Biochemist: The target is a TNase-like domain-containing protein from a candidate division Zixibacteria bacterium.

Target sequence: MEKTFENVALVLDAQTFVADTDYGVIRLDKVMRPEHYNLDDGKLKRKLCKLIEGRKVEVNTIDTDRIGRRIAHVTVDGMSVNEIMRREIIRLYGCDNQKVIDN

Starting antibody Fv, with heavy (HC) and light (LC) chains each numbered sequentially: VH: DVKLQESGGGLVQPGGSLKLSCAASGFTISDYNMSWVRQTPEKRLEWVAYISYIRGNAYYPDTVKGRFTISRDNAKNTLYLQMNSLKEDTAMYYCARGPKEPGRSGTMEVWGAGTTVTVSS VL: DIQMTQSPSSLSASLGGKVTITCKASQDIHKLLAWYQHKPGKGPRLLIHYSNKLQPGIPSRFSGSGSGRDYSFSISNLEPEDIATYYCLQYYSELTFGGGTKLEIK

Predicted structure:
Amino acid sequence: MEKTFENVALVLDAQTFVADTDYGVIRLDKVMRPEHYNLDDGKLKRKLCKLIEGRKVEVNTIDTDRIGRRIAHVTVDGMSVNEIMRREIIRLYGCDNQKVIDN
Amino acid sequence: DVKLQESGGGLVQPGGSLKLSCAASGFTISDYNMSWVRQTPEKRLEWVAYISYIRGNAYYPDTVKGRFTISRDNAKNTLYLQMNSLKEDTAMYYCARGPKEPGRSGTMEVWGAGTTVTVSS
Amino acid sequence: DIQMTQSPSSLSASLGGKVTITCKASQDIHKLLAWYQHKPGKGPRLLIHYSNKLQPGIPSRFSGSGSGRDYSFSISNLEPEDIATYYCLQYYSELTFGGGTKLEIK
């Protein structure tokens, strides 16, 4: 179990942010990797910024990617950030037959 | 106190195989991301293998994928690099330990002194 | 892949002087850049992470700066022990080292 509490320094994209503690990169597990060209990264990035930027989040690290960045379940104020972002992807692209693929 | 020591380098013919070892002391290797990085004769540094601390997943760049295998023996506190089908792989090979804080996992904080592999007919 | 262009490839400077080395990324790497020192017969030594954060035990005469695609590394008050090759590493996406800068002191 790799549970940590991190202040969010910077959101990089719709699934990725930098923690203030050690300036490491954290990726949201099971969020975004659609194969379609119509994904609006700007709207999704802004959504993630509003959820976590400048806030303390709980990070439960479940894996690392191929360069050692943490892949995690992230919670803010008892709410799953991963689930909120998955729901937003469905809201924006659900009728486009899109799929979320691996990080 | 914290130390990595590579061994197993040598001269090998093209198409041959070689297994490198990296003995760790002063820390438990299964608690850290571990890597192999090589320095070519042109003095370029290249990542060649990575093993995750949390699930032990292994990763490779395309240049060595399918030919190289990173593994570890936790009982011996030792990291390995099995190299097969050697070709343009002449280099000094270093093992390296990631940081204790996983958030900086792309960096390598502790390095060995390296072991030389020469691929020559 | 992100390309890292490191400049210069070699340089020579006087003891007590200052040198600056640059790395330019082919895209924004969000300060996820490290600097390494490498001496023959030894493994590389991590000096700086996250563009400008010194590792514990590294003298303050080593410094880093930059953001976006453009990063700099400086050594002030050069000492003989600073003779080495220096490399940047981006760790935003994949791992890519710069080509290296060999520093000689005269």

Structural biologist: All the structures and binding effects here come from computation, not measurement.

Biochemist: What happens in the first step, HC I54R with LC Y50M?

Structural biologist: HC Ile54 rests against target Thr61, Ile62 and Asp63, and LC Tyr50 against target Val18 and Tyr23. The pair is predicted to impair binding severely. No reliable complex emerges, so lost packing at either site is only a plausible cause.

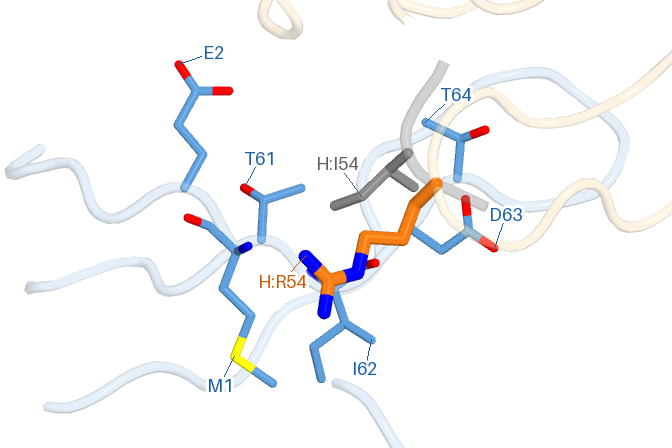
HC I54R near target Thr61, Ile62 and Asp63, with the old side chain gray, the new one orange and target residues blue. Only one of the repeated predictions is pictured each time, with dashes for its possible hydrogen bonds; the text counts only contacts that most of the models share.

Biochemist: And HC S52N alone?

Structural biologist: HC Ser52 hydrogen-bonds to target Thr64. The substitution is predicted to improve binding and is carried forward. Asparagine keeps that bond, lies against Thr64 and adds a hydrogen bond to target Asp63, probably because its longer amide can span both neighbors.

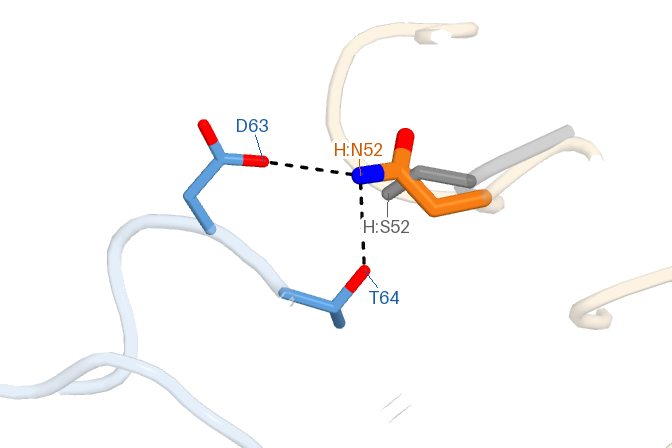
HC S52N beside target Asp63 and Thr64.

Biochemist: What about adding HC Y53H and LC L32N?

Structural biologist: HC Tyr53 hydrogen-bonds to target Glu2, while LC Leu32 meets target Val25. This variant falls far short of the best design so far in silico. Its placement is uncertain, though a polar amide may be a poor partner for valine, and histidine may not reach the glutamate.

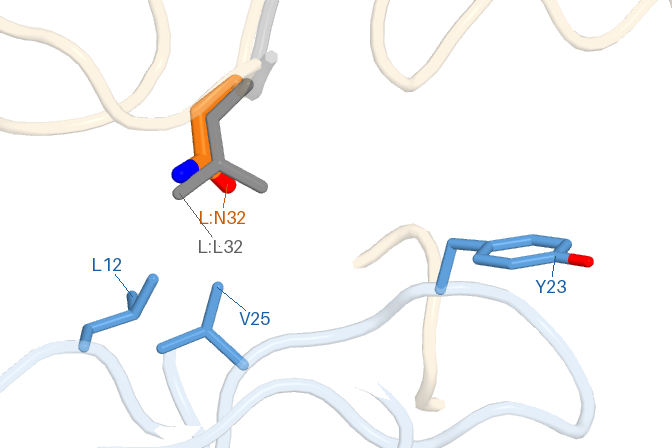
LC L32N, overlaid on the earlier design's pose, near target Leu12, Tyr23 and Val25.

Biochemist: How do HC Y59M and LC K53H fare?

Structural biologist: HC Tyr59 lies along target Asp65 and Arg66, and LC Lys53 along target Tyr23. The calculation strongly disfavors the change. It yields no dependable binding geometry, so contacts cannot show which substitution matters.

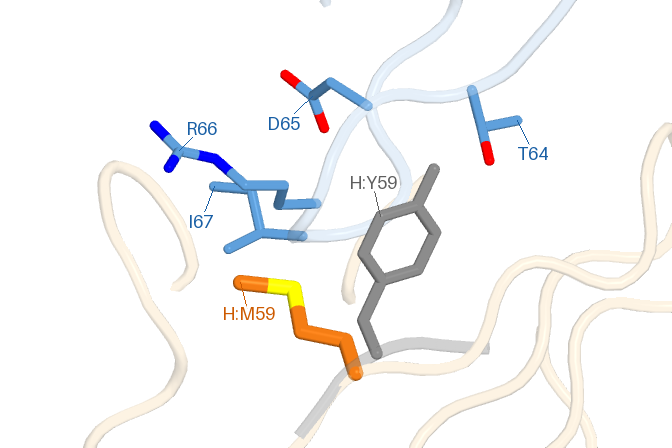
HC Y59M beside target Asp65 and Arg66.

Biochemist: What if HC G103A accompanies LC K53T?

Structural biologist: HC Gly103 grazes target Asp22 and Gly24, and LC Lys53 leans on target Tyr23. Together the substitutions are predicted to destabilize the complex. Alanine adds only a faint contact with target Arg70, threonine still meets Tyr23, and HC Tyr50 loses its hydrogen bond to target Thr64. Replacing a flexible glycine might shift the fit.

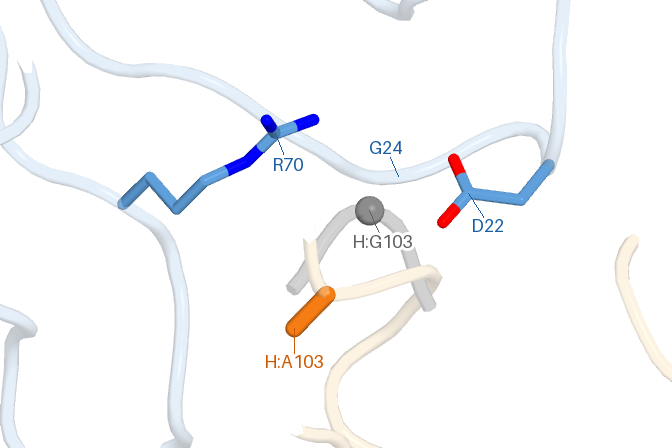
HC G103A among target Asp22, Gly24 and Arg70.

Biochemist: And HC Y53H with HC Y59D?

Structural biologist: The first tyrosine bonds to target Glu2, and the second covers target Asp65 and Arg66. This design underperforms in silico. HC Asp59 forms a salt bridge with Arg66 but leaves Asp65, while HC His53 loses Glu2 and just brushes target Thr64. The new charge pair apparently cannot repay those losses.

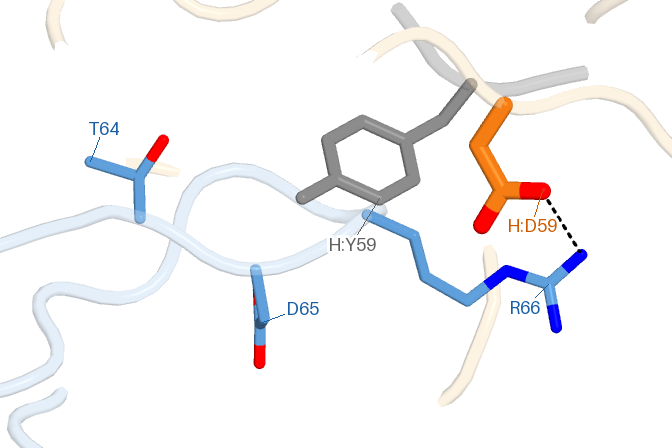
HC Y59D near target Thr64, Asp65 and Arg66.

Biochemist: What does the step with HC I54S and LC E94I do?

Structural biologist: HC Ile54 contacts target Ile62 and Asp63, and LC Glu94 makes a salt bridge with target Arg66. Binding is predicted to be greatly impaired. The antibody cannot be placed confidently, but serine offers less packing surface and isoleucine has no charge, so either could contribute.

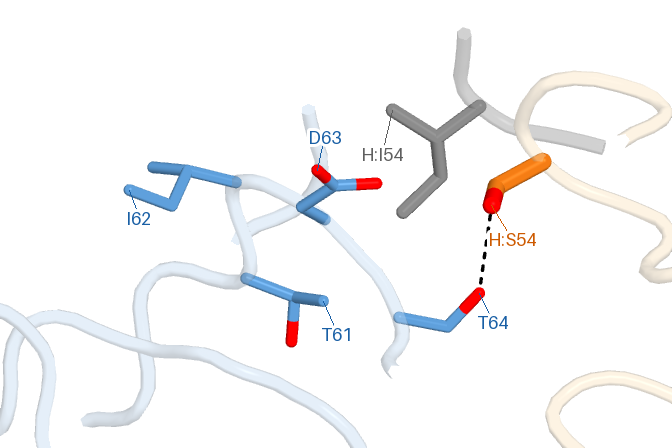
HC I54S alongside target Thr61 through Thr64.

Biochemist: How about HC N33F with LC E94Q?

Structural biologist: HC Asn33 skims target Thr64 and Gly68, while LC Glu94 pairs with target Arg66. The combination is heavily disfavored by the calculation. Neutral glutamine gives up the salt bridge. Phenylalanine settles against Thr64, but HC Tyr50 loses its hydrogen bond there and HC Asn52 its packing. Both crowding and the missing charge may count.

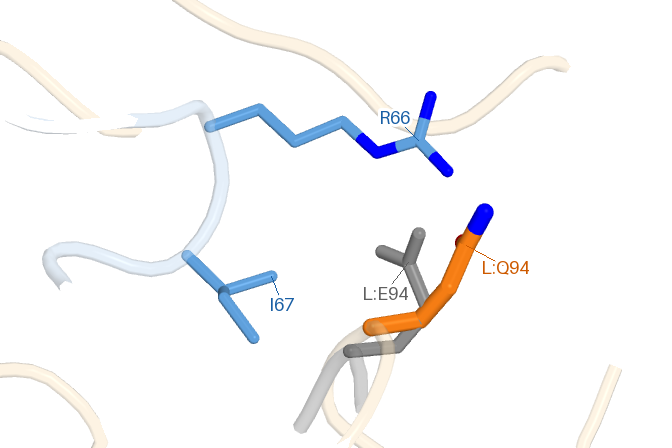
LC E94Q beside target Arg66 and Ile67.

Biochemist: What comes of HC Y53I plus HC Y59Q?

Structural biologist: These again replace the tyrosines facing target Glu2, Asp65 and Arg66. The prediction is a much less stable complex. There is no trustworthy structure to inspect, though the result suggests that at least one tyrosine matters.

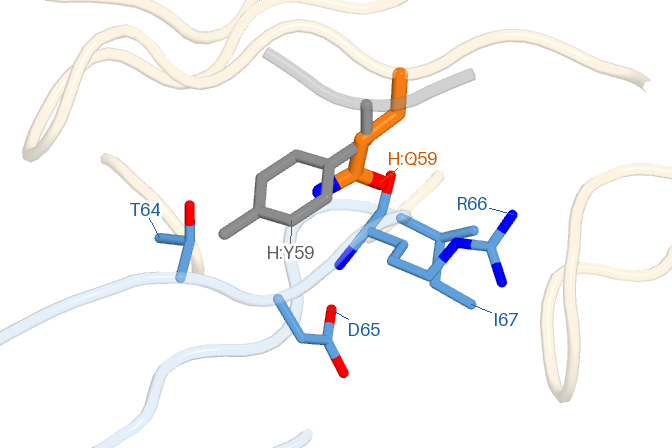
HC Y59Q alongside target Thr64 through Ile67.

Biochemist: And LC K53Y by itself?

Structural biologist: The lysine lies against target Tyr23. Tyrosine underperforms it in silico. The new ring keeps that contact and adds a hydrogen bond to Tyr23, so the contacts do not explain the result.

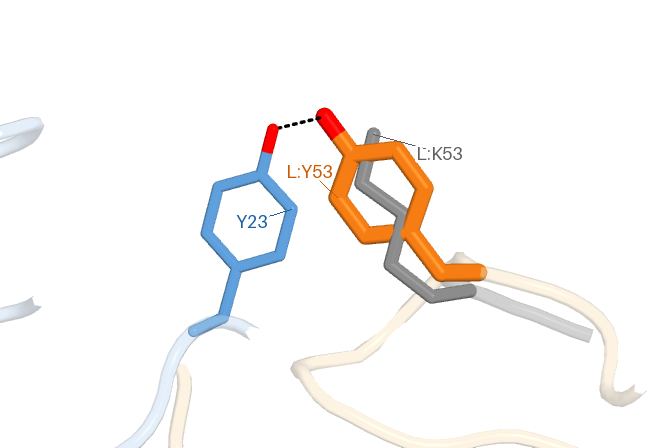
LC K53Y next to target Tyr23.

Biochemist: What about HC Y59T with HC R104K?

Structural biologist: HC Tyr59 covers target Asp65 and Arg66, and HC Arg104 rests on target Asp22. This step is predicted to destabilize the complex substantially. Threonine retains only Arg66, lysine finds no lasting partner, and HC Tyr53 loses its bond to target Glu2. The smaller side chains probably cover too little surface.

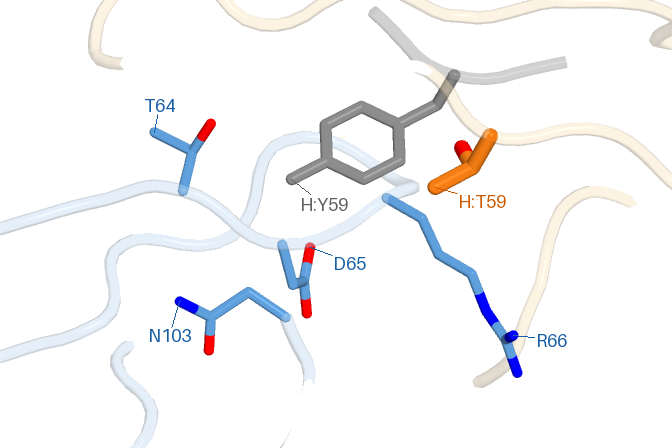
HC Y59T near target Thr64, Asp65 and Arg66.

Biochemist: And HC E101R with HC R104Y?

Structural biologist: HC Glu101 has no consistent target contact, while HC Arg104 touches target Asp22. The calculation favors the pair, and both join HC S52N in the best design so far. HC Arg101 forms a salt bridge with target Glu2, and HC Tyr104 makes a backbone-to-backbone hydrogen bond with target Val25. Reversing the charge near an acidic residue plausibly helps, but neither substitution is isolated.

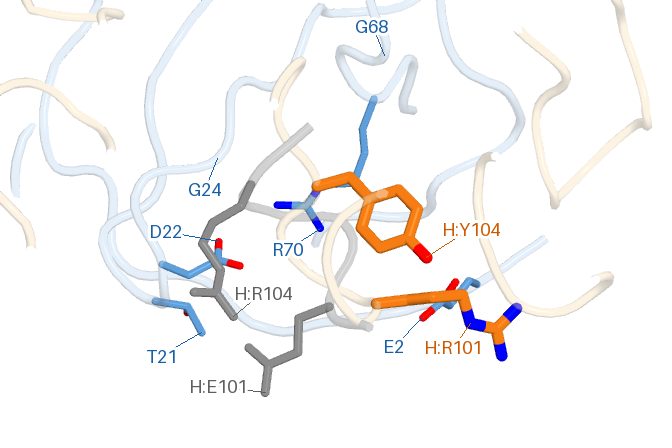
HC E101R and HC R104Y with target Glu2, Asp22, Gly24 and Arg70.

Biochemist: From there, what do HC Y50F and HC K100Y do?

Structural biologist: HC Tyr50 hydrogen-bonds to target Thr64 and sits against target Arg66 and Gly68, while HC Lys100 hardly reaches target Asp22. The variant outperforms the best design so far in silico, so both substitutions stay. Phenylalanine keeps the packing without the bond, and HC Tyr100 has no persistent target contact. That suggests the hydroxyl at HC 50 is dispensable, but leaves the gain unexplained.

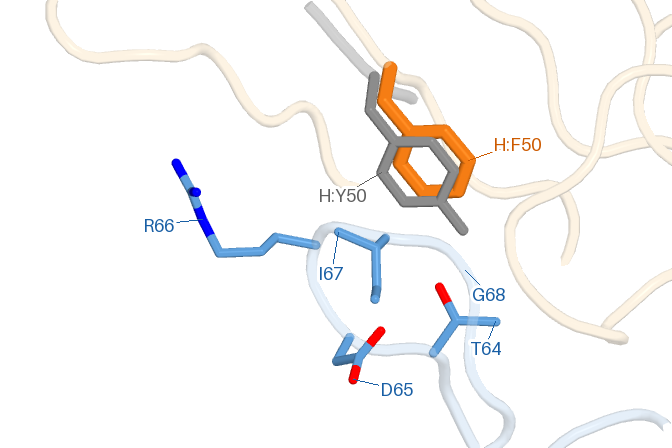
HC Y50F near target Thr64, Arg66 and Gly68.

Biochemist: How does HC I54K do alone?

Structural biologist: The isoleucine spans target Thr61, Ile62 and Asp63. Lysine is predicted to impair binding sharply. It keeps the latter two contacts but loses Thr61, while HC Asn57 loses a hydrogen bond to Asp63, and HC Trp47 and HC Asn52 lose packing. A branched, nonpolar side chain seems to seat this loop better on the target strand.

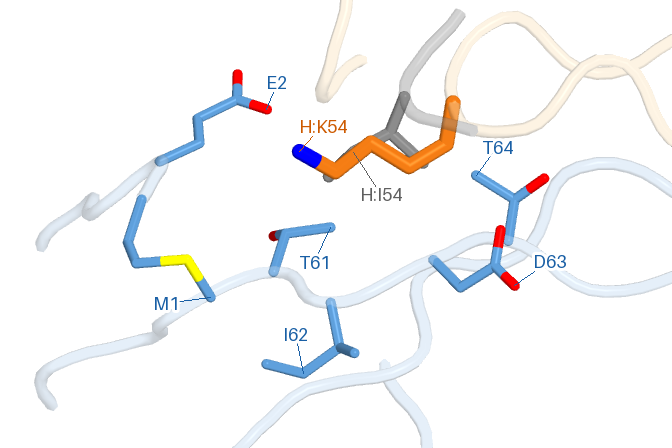
HC I54K alongside target Thr61, Ile62 and Asp63.

Biochemist: And HC I54K together with LC K53Y?

Structural biologist: HC Ile54 covers that same strand, and LC Lys53 now both touches and hydrogen-bonds to target Tyr23. In silico, the pair underperforms by a wide margin. Tyrosine merely reproduces those interactions, and HC Lys54 again misses target Thr61, consistent with its effect alone.

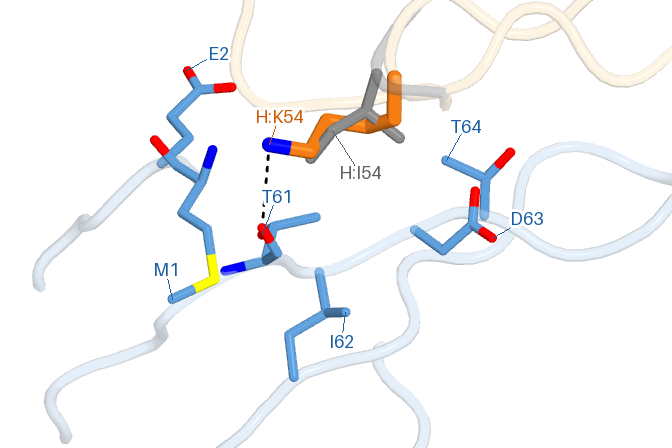
HC I54K with target Glu2 and Thr61 through Thr64.

Biochemist: What if HC I54K comes with HC P102G?

Structural biologist: HC Ile54 has its three strand contacts, and HC Pro102 lightly touches target Arg70. This step is disfavored by the calculation. HC Lys54 still lacks target Thr61 but gains a salt bridge with target Glu2, while glycine grazes target Gly68 and Arg70. That bridge or a more flexible loop may explain why the penalty is smaller than with lysine alone.

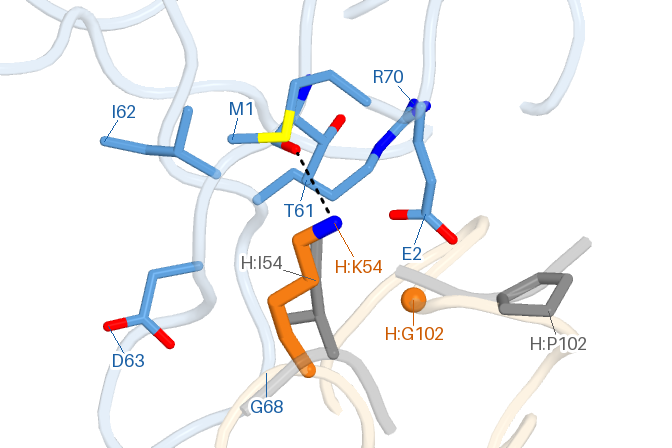
HC I54K and HC P102G with target Glu2, Ile62, Asp63, Gly68 and Arg70.

Biochemist: Which design comes out best overall?

Structural biologist: The one carrying HC Y50F, S52N, K100Y, E101R and R104Y. It far outperforms the start in silico, with moderate confidence in its predicted interface.

Its sequence: VH: DVKLQESGGGLVQPGGSLKLSCAASGFTISDYNMSWVRQTPEKRLEWVAFINYIRGNAYYPDTVKGRFTISRDNAKNTLYLQMNSLKEDTAMYYCARGPYRPGYSGTMEVWGAGTTVTVSS VL: DIQMTQSPSSLSASLGGKVTITCKASQDIHKLLAWYQHKPGKGPRLLIHYSNKLQPGIPSRFSGSGSGRDYSFSISNLEPEDIATYYCLQYYSELTFGGGTKLEIK

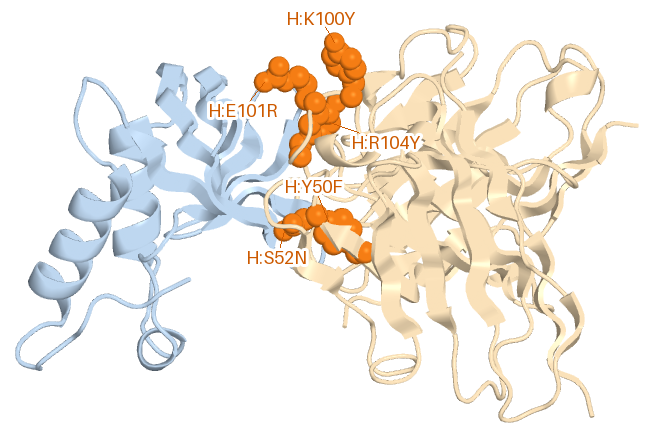
The whole final complex, with the target pale blue, the binder pale orange and side chains that differ from the start as orange spheres.

Biochemist: So what does this target want from a binder?

Structural biologist: The predictions favor a close fit along the target strand from Thr61 to Thr64. Single substitutions give the clearest evidence: asparagine at HC 52 to bond with target Asp63 and Thr64, and nonpolar isoleucine at HC 54 for packing.

The favored design also pairs opposite charges, HC Arg55 with target Asp63, HC Arg101 with target Glu2, and LC Glu94 with target Arg66. It places aromatic rings at HC 50 and 59 against that arginine, at HC 53 against Glu2, and at HC 104 against target Asp22. LC Leu32 and LC Tyr50 cover the hydrophobic patch of target Val18, Tyr23 and Val25. These preferences rest on paired substitutions or modelled contacts, so they are less certain.

The calculations disfavor lysine at HC 54 and tyrosine at LC 53, as well as combinations that remove the tyrosines at HC 53 and 59 or neutralize LC Glu94. An added hydrogen bond or salt bridge does not guarantee better predicted binding, especially when existing packing is lost.